Scientist: The target is a nitroreductase from a Chloroflexota bacterium: MFTIADIFTGRYKLIRFFSKFHLFILKKFNNKYLNNLLGIPVLVLITIGRKSNVKRFAPLVYFNIDNSYIIVASNGGNPNDPNWYKNLICKDTVSINISGKEFECSYEILKNDYRTKIWTEIIKIYPKYTEYQKLSKRIIPLIKLNKI

The starting binder is a nanobody, numbered sequentially along its chain: EVQLVESGGGLVQPGGSLRLSCAASGVTFDDYVMGWFRQAPGKGREFVATHSFIMNRARTNYADSVKGRFTISRDNAGNSVYLQMNSLRAEDTAVYYCLFLAIRDVGTLTGEAYWGQGTQVTVSS

Computed backbone of the complex, before any changes:
């Protein structure tokens, strides 16, 4: 939390502008807008909070491999799984928003040889996941989403 | 701390050109977006153009309203982004804001957004 004095001493000018002009946050559920902004494929994962029972929205990069949408629970190399993954595994289905359209999906947590195949494809696209895998000290979940 | 300084705005005739610059300091990010949004009086802020470097790939994106007229570029030192605006129209009149998105985690799209103070572009005869 910043005081009035912090705002006027100059260090927090940029932070004050962020507070006034966070149009990106106001548009967070429109992944067409996110695609234009980021230039990468993004979906919004819609889960039910496992404790709150309230809808939760997670914008995620996805990979289109083997005609499937793949999302990665890397959590930036954090040893703990991301909250959206913990919410996902509490339900049999999940909703996603792609290009402004909402779909219900079943999901599969990839295992064994198929996980290895998909992981190999993903690290060709984004080698930094290799570093995240080392840091996480867990097998990073790969989730295949199938439209119902 | 990230600081953004915009320059290059001004008054120009329809059909004219301007080049906007945004100088960023304090930036050292592997994955980021730099770009431009604009806000006309009485309207919301709208996307204009971005240059992203995410997942080891550089990409540019433009709003449909500016494609073919505006060109975004970045110097190779990575600290500045430019918007070359050609064939300017009255509807391009707006305050233009530089954006820097610092991406901390690509998979979950978490990070911070930094905005410049804005530079006025006025297209009038």
């Amino acid at each position: 939390m910043f005081t009035i004095a912090d705002i006027f001493t100059g260090r927090y000018k940029l932070i004050r502008f962020f507070s006034k002009f966070h149009l990106f946050i106001l548009k967070k559920f429109n992944n067409k807008y996110l695609n234009n902004l980021l230039g990468i494929p993004v979906l919004v994962l819609i889960t039910i909070g496992r404790k709150s029972n309230v809808k939760r929205f997670a914008p995620l990069v996805y990979f289109n491999i083997d005609n499937s949408y793949i999302i990665v629970a890397s959590n930036g190399g954090n040893p703990n799984d991301p909250n959206w993954y913990k919410n996902l595994i509490c339900k049999d289905t999940v909703s996603i928003n792609i290009s402004g359209k909402e779909f219900e999906c079943s999901y599969e947590i990839l295992k064994n040889d198929y996980r290895t195949k998909i992981w190999t494809e993903i690290i060709k696209i984004y080698p930094k996941y290799t570093e995240y895998q080392k840091l996480s000290k867990r097998i990073i979940p790969l989730i295949k989403l199938n439209k119902i | 701390e990230v600081q953004l300084v915009e320059s290059g705005g001004g008054l120009v005739q329809p059909g004219g050109s301007l080049r906007l610059s945004c100088a960023a300091s304090g930036v050292t990010f592997d994955d980021y977006v730099m770009g431009w949004f604009r806000q006309a009086p009485g309207k919301g802020r709208e996307f204009v153009a971005t240059h992203s470097f995410i997942m080891n790939r550089a990409r540019t994106n433009y709003a449909d309203s500016v494609k073919g007229r505006f060109t975004i570029s970045r110097d190779n030192a990575g600290n500045s982004v430019y918007l070359q605006m050609n064939s300017l129209r009255a509807e391009d009149t707006a305050v233009y804001y530089c954006l820097f998105l610092a991406i901390r985690d690509v998979g979950t799209l978490t990070g911070e957004a930094y905005w410049g103070q804005g530079t006025q572009v006025t297209v009038s005869s």

How does it sit?

Colleague: All the structures and outcomes here are computed, and none is measured. In CDR3, binder L109 lies against target L38, V42, P59, L60 and V61, while binder G107 makes a backbone hydrogen bond with target V61. CDR2 covers target L37 to I40, and CDR1's D30 and D31 form salt bridges with target K128.

Scientist: The first round swaps T50F, R59W and E112Y. In CDR2, T50 touches target L37 and R59 hydrogen-bonds to the backbone of target G39. E112, in CDR3, has no stable partner. What happens?

Colleague: Predicted affinity is higher, so this becomes the parent, the design that further swaps build on. The pose shifts: F50 still meets target L37, W59 lies on target L38 and G39 and bonds to the N36 backbone, and Y112 stays free. Covering that hydrophobic loop may help, but this round can't separate the swaps.

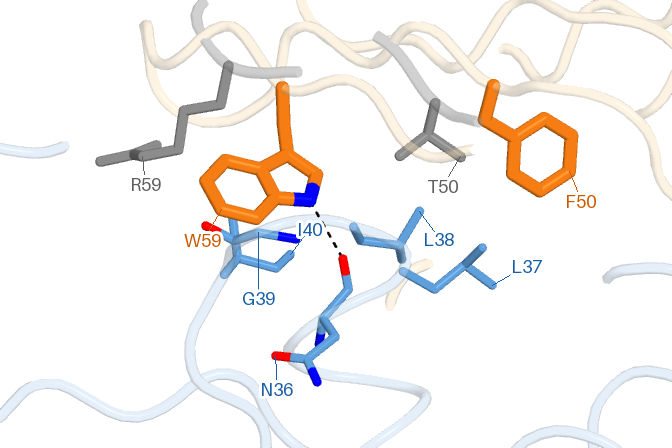
R59W and T50F beside target N36 to I40, with old side chains gray, new ones orange and target residues blue. The close-ups each come from a single predicted structure, whose polar contacts are dashed; only those that persist from model to model count as bonds in the text.

Scientist: What about L109H? That CDR3 leucine now rests on target I40 and V61.

Colleague: Predicted binding is far weaker, and no reliable pose emerges. Polar histidine probably suits this greasy patch poorly. Leucine stays.

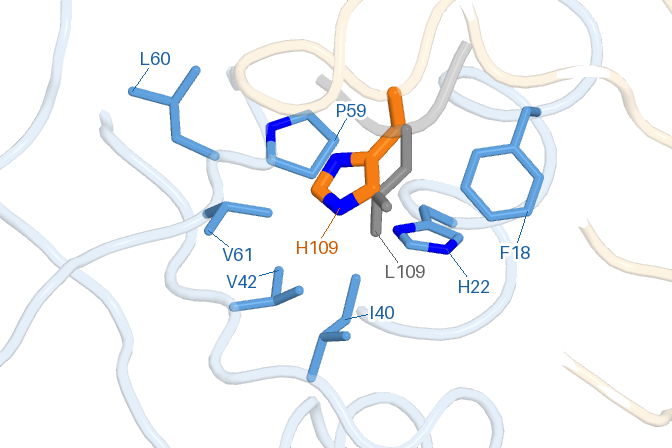
L109H with target I40, V42, P59, L60 and V61.

Scientist: And F50S, replacing the ring against target L37?

Colleague: It scores below the parent and is dropped. Serine only grazes target N36 and L37, and the shifted binder loses its G107 bond to target V61. Serine may offer the leucine too little nonpolar surface.

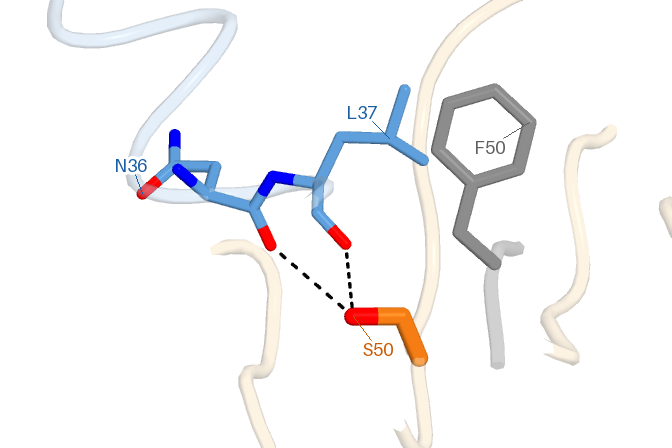
F50S with target N36 and L37.

Scientist: V106 in CDR3 leans on target Y126. How does V106L fare?

Colleague: Predicted affinity is lower, so valine remains. Leucine reaches target V61 as well as Y126, but binder M55 loses Y126. The longer side chain may crowd its neighbor.

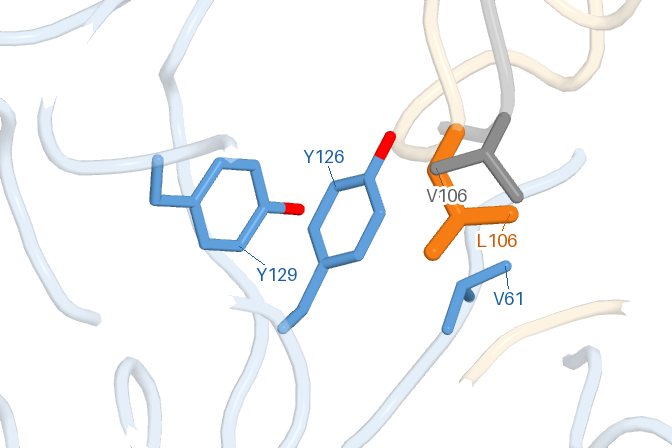
V106L with target V61, Y126 and Y129.

Scientist: Next door, D105 sits against target G76. What does D105F do?

Colleague: It gives weaker predicted binding and isn't kept. The ring lands on target V61 and Y126, while binder V106 loses Y126. The backbone bonds from binder R104 to target Y132 and binder G107 to target V61 also go. The ring seems to displace the loop.

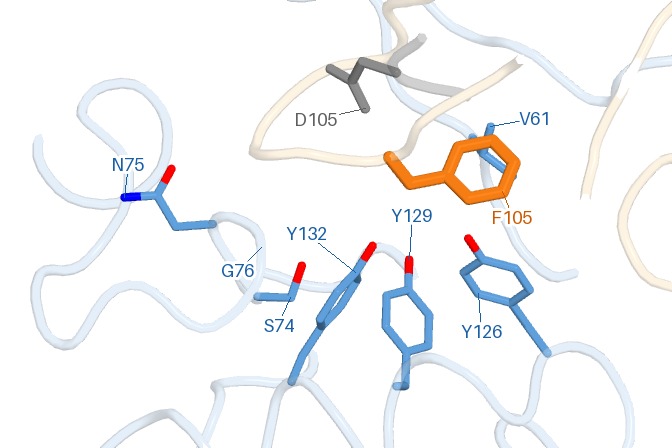
D105F with target V61, G76, Y126 and Y132.

Scientist: T108, also in CDR3, just brushes target P59 and L60. What about T108P?

Colleague: That scores below the parent, with no trustworthy pose, and is discarded. Proline restricts the backbone and lacks an amide hydrogen, which may disturb the loop between binder G107 and L109.

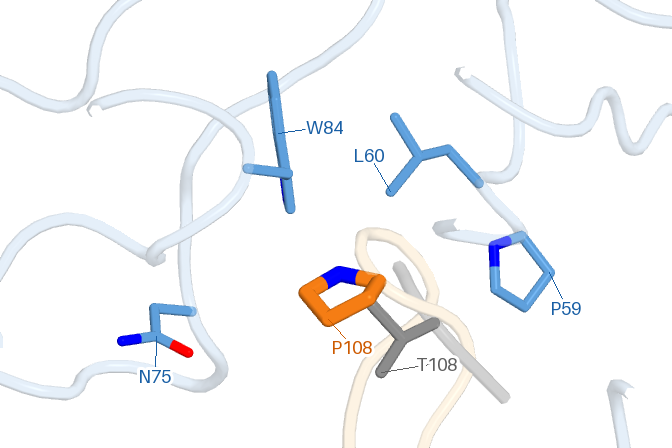
T108P with target P59, L60, N75 and W84.

Scientist: Now D31M, F50L and V106I together. D31 bonds to target Y126 and K128, F50 touches target L37, and V106 touches target Y126.

Colleague: Predicted affinity is lower, and the parent stands. Methionine can't make aspartate's salt bridge, but with several swaps and an uncertain pose, the cause is unresolved.

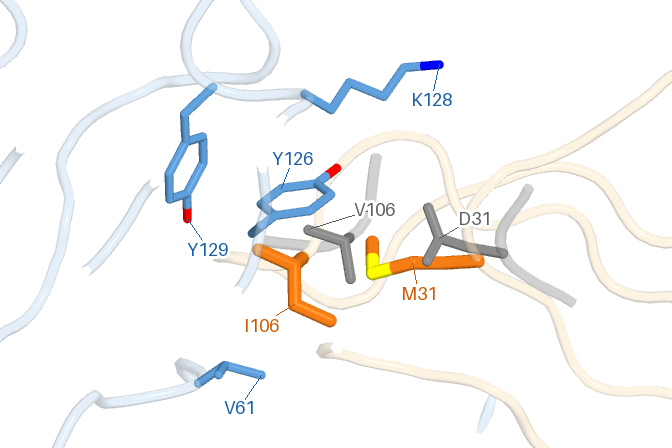
V106I and D31M with target V61, Y126, K128 and Y129.

Scientist: How about S52P with D105I? CDR2's S52 hydrogen-bonds to the backbone of target L38, and D105 touches target G76.

Colleague: Predicted binding is about unchanged, so neither is adopted. P52 rests on target L38, while I105 meets target V61 and Y126 and makes a backbone bond to Y132. Unlike with D105F, binder G107 keeps its bond to target V61. Gains and losses may cancel.

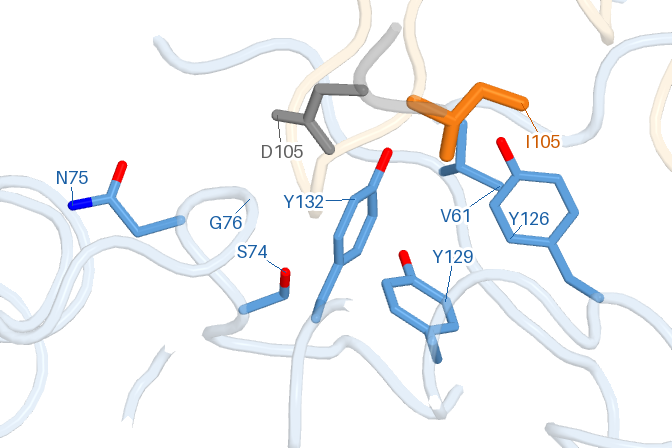
D105I with target V61, G76, Y126 and Y132.

Scientist: Take D30G and V33Y in CDR1, plus T108A. The old residues only skim the target, at K128, L38, and P59 and L60 respectively.

Colleague: The combination scores below the parent and is set aside. Y33 settles on target L38, whose backbone bond with binder S52 disappears, while G30 and A108 make only faint contact. Tyrosine may intrude, though no swap is isolated.

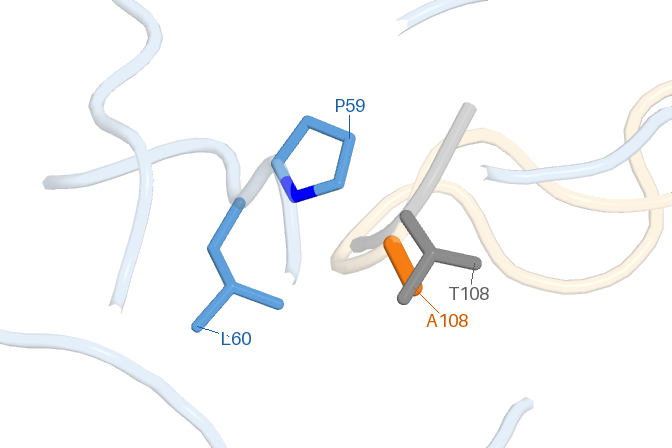
T108A with target P59 and L60.

Scientist: What of F50T with Y112D? F50 lies on target L37, and Y112 has no lasting contact.

Colleague: Predicted affinity is roughly level, and the parent stays. T50 grazes target L37, and D112 remains free. With threonine back at 50 and an acid at 112, this suggests R59W supplied much of the first round's gain. Threonine's methyl group may provide something serine lacks.

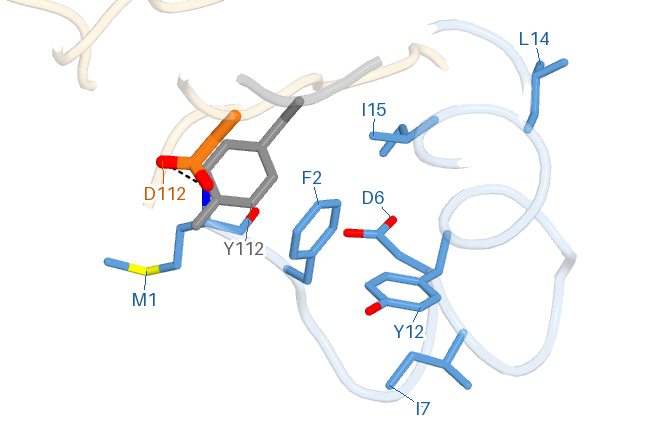
Y112D with target residues including M1, F2, Y12 and L14.

Scientist: L101 in CDR3 has no regular contact with the target. What does L101Y give?

Colleague: Stronger predicted binding, and a new parent. Tyrosine reaches F21 on a target helix, and in the adjusted pose binder V106 gains target Y129. The aromatic pairing plausibly extends the interface.

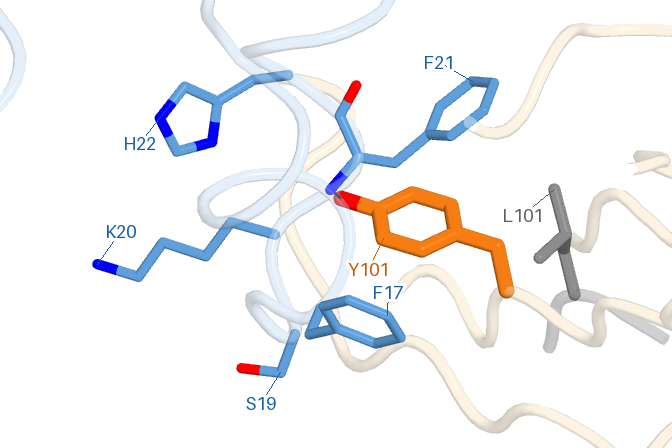
L101Y with target F17, K20, F21 and H22.

Scientist: And T108S? The threonine lightly touches target P59, L60 and W84.

Colleague: It scores above the parent and is carried forward. Serine still only brushes target P59 and L60, so its own contacts don't explain this. Binder V106 gains a backbone bond to target Y132, so losing the methyl may let the loop settle.

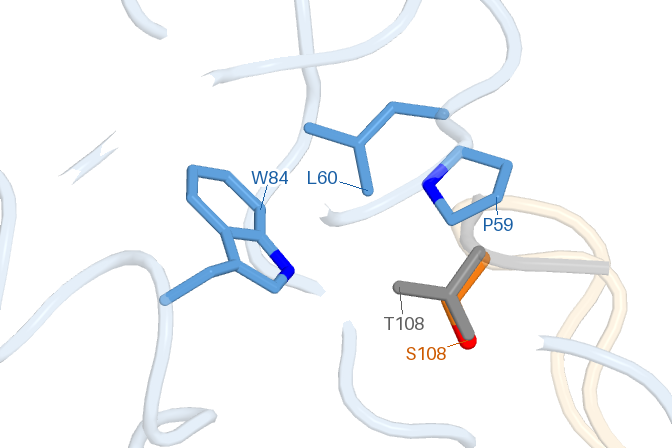
T108S with target P59, L60 and W84.

Scientist: In CDR2, I54 lies against target I40. What happens with I54R?

Colleague: Predicted affinity is much lower, so isoleucine stays. Arginine touches target I40 and Y126 and bonds to the L38 backbone, but binder S52 loses its bond there and binder D31 loses target Y126. The long, charged side chain seems to displace established partners.

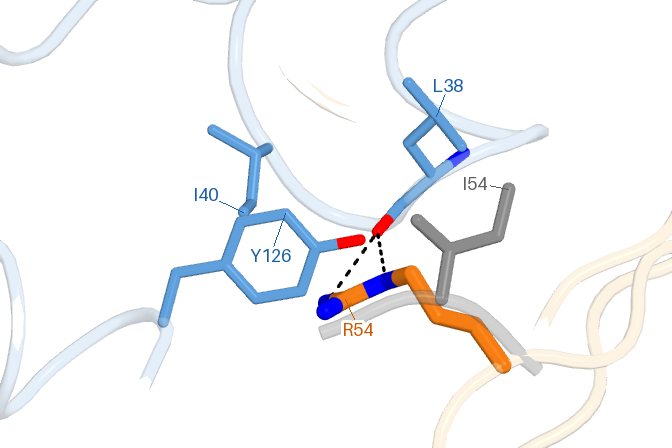
I54R with target L38, I40 and Y126.

Scientist: G111 in CDR3 holds nothing on the target. What about G111R?

Colleague: It scores far below the parent and is rejected. Arginine finds no steady partner, and the binder shifts: its W59 loses target L38, D105 loses target N75, and V106 loses target Y132. The loop may need glycine's flexibility or small size.

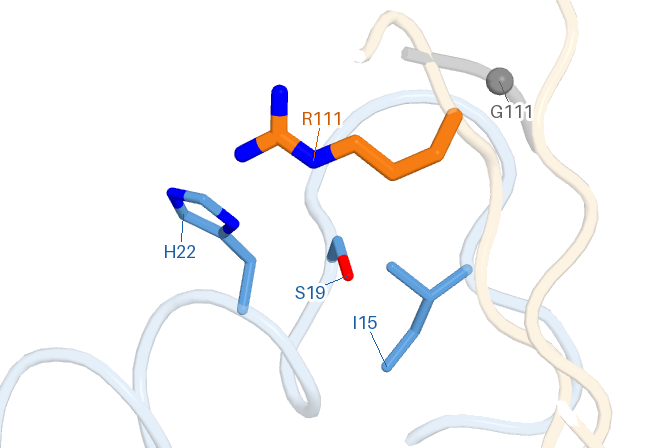
G111R with target I15, S19 and H22.

Scientist: Consider A58G with G107S. CDR2's A58 has no consistent contact, and G107 makes that backbone bond with target V61.

Colleague: Predicted binding is stronger, and both enter the parent. S107 keeps the bond and adds others to target S74, Y129 and the V72 backbone. G58 stays free, and binder D31 loses its salt bridge to target K128. A hydroxyl filling a polar niche is the likely reason, though the swaps aren't tested separately.

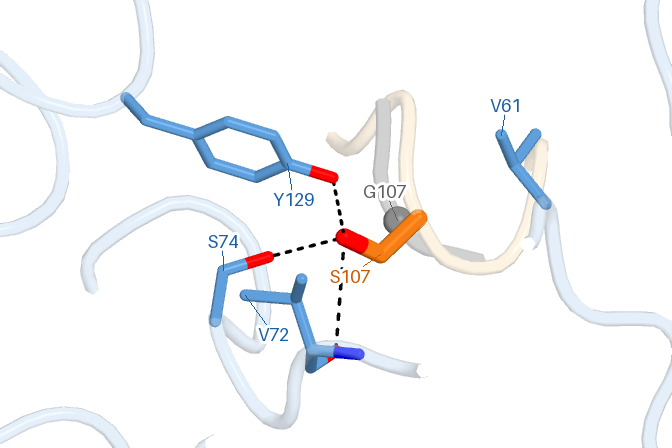
G107S with target V61, V72, S74 and Y129.

Scientist: How does F53L do? That CDR2 phenylalanine has no steady hold on the target.

Colleague: It scores about even with the parent and isn't retained. Leucine makes no stable contact either, which may explain the indifference, although binder S52 loses its bond to target L38.

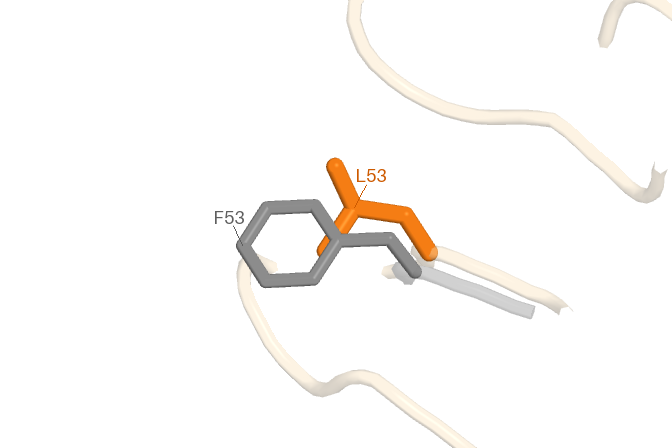
F53L, with no target residue near enough to be drawn.

Scientist: So which design is best overall?

Colleague: The one carrying T50F, A58G, R59W, L101Y, G107S, T108S and E112Y. Its predicted binding is far stronger than the start's, and its interface is confidently modelled: EVQLVESGGGLVQPGGSLRLSCAASGVTFDDYVMGWFRQAPGKGREFVAFHSFIMNRGWTNYADSVKGRFTISRDNAGNSVYLQMNSLRAEDTAVYYCLFYAIRDVSSLTGYAYWGQGTQVTVSS

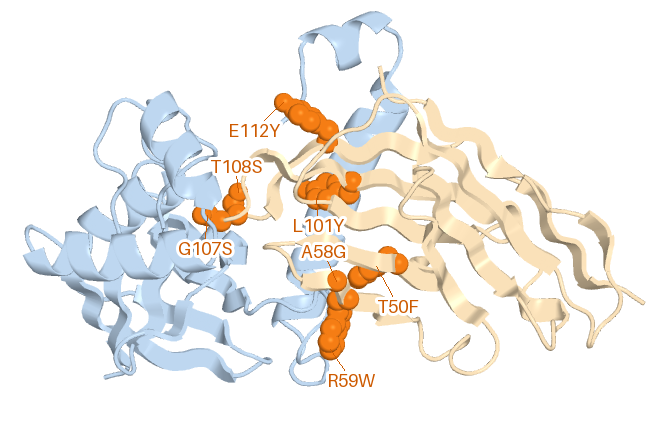
The whole final complex, with the target pale blue, the binder pale orange and side chains that differ from the start as orange spheres.

Scientist: What does this target want from a binder?

Colleague: The predictions favor hydrophobic cover around a hydrogen-bonded CDR3. That means leucine at binder 109 against target V42 and V61, tryptophan at 59 and isoleucine at 54 over the target's N36 to I40 loop, and tyrosine at 101 against target F21. Phenylalanine, or apparently threonine, serves at 50.

Within CDR3, they favor valine at 106 beside target Y126 and Y129, serine at 108, and probably serine at 107, bonding to target V61, V72, S74 and Y129. Binder D30 and D31 add polar links to target K128 and Y126.

Above all, they disfavor histidine at binder 109 and arginine at 54 or 111. Serine at 50, phenylalanine at 105, leucine at 106 and proline at 108 also lower predicted affinity. In these models, a new contact tends to disappoint when it displaces an established one.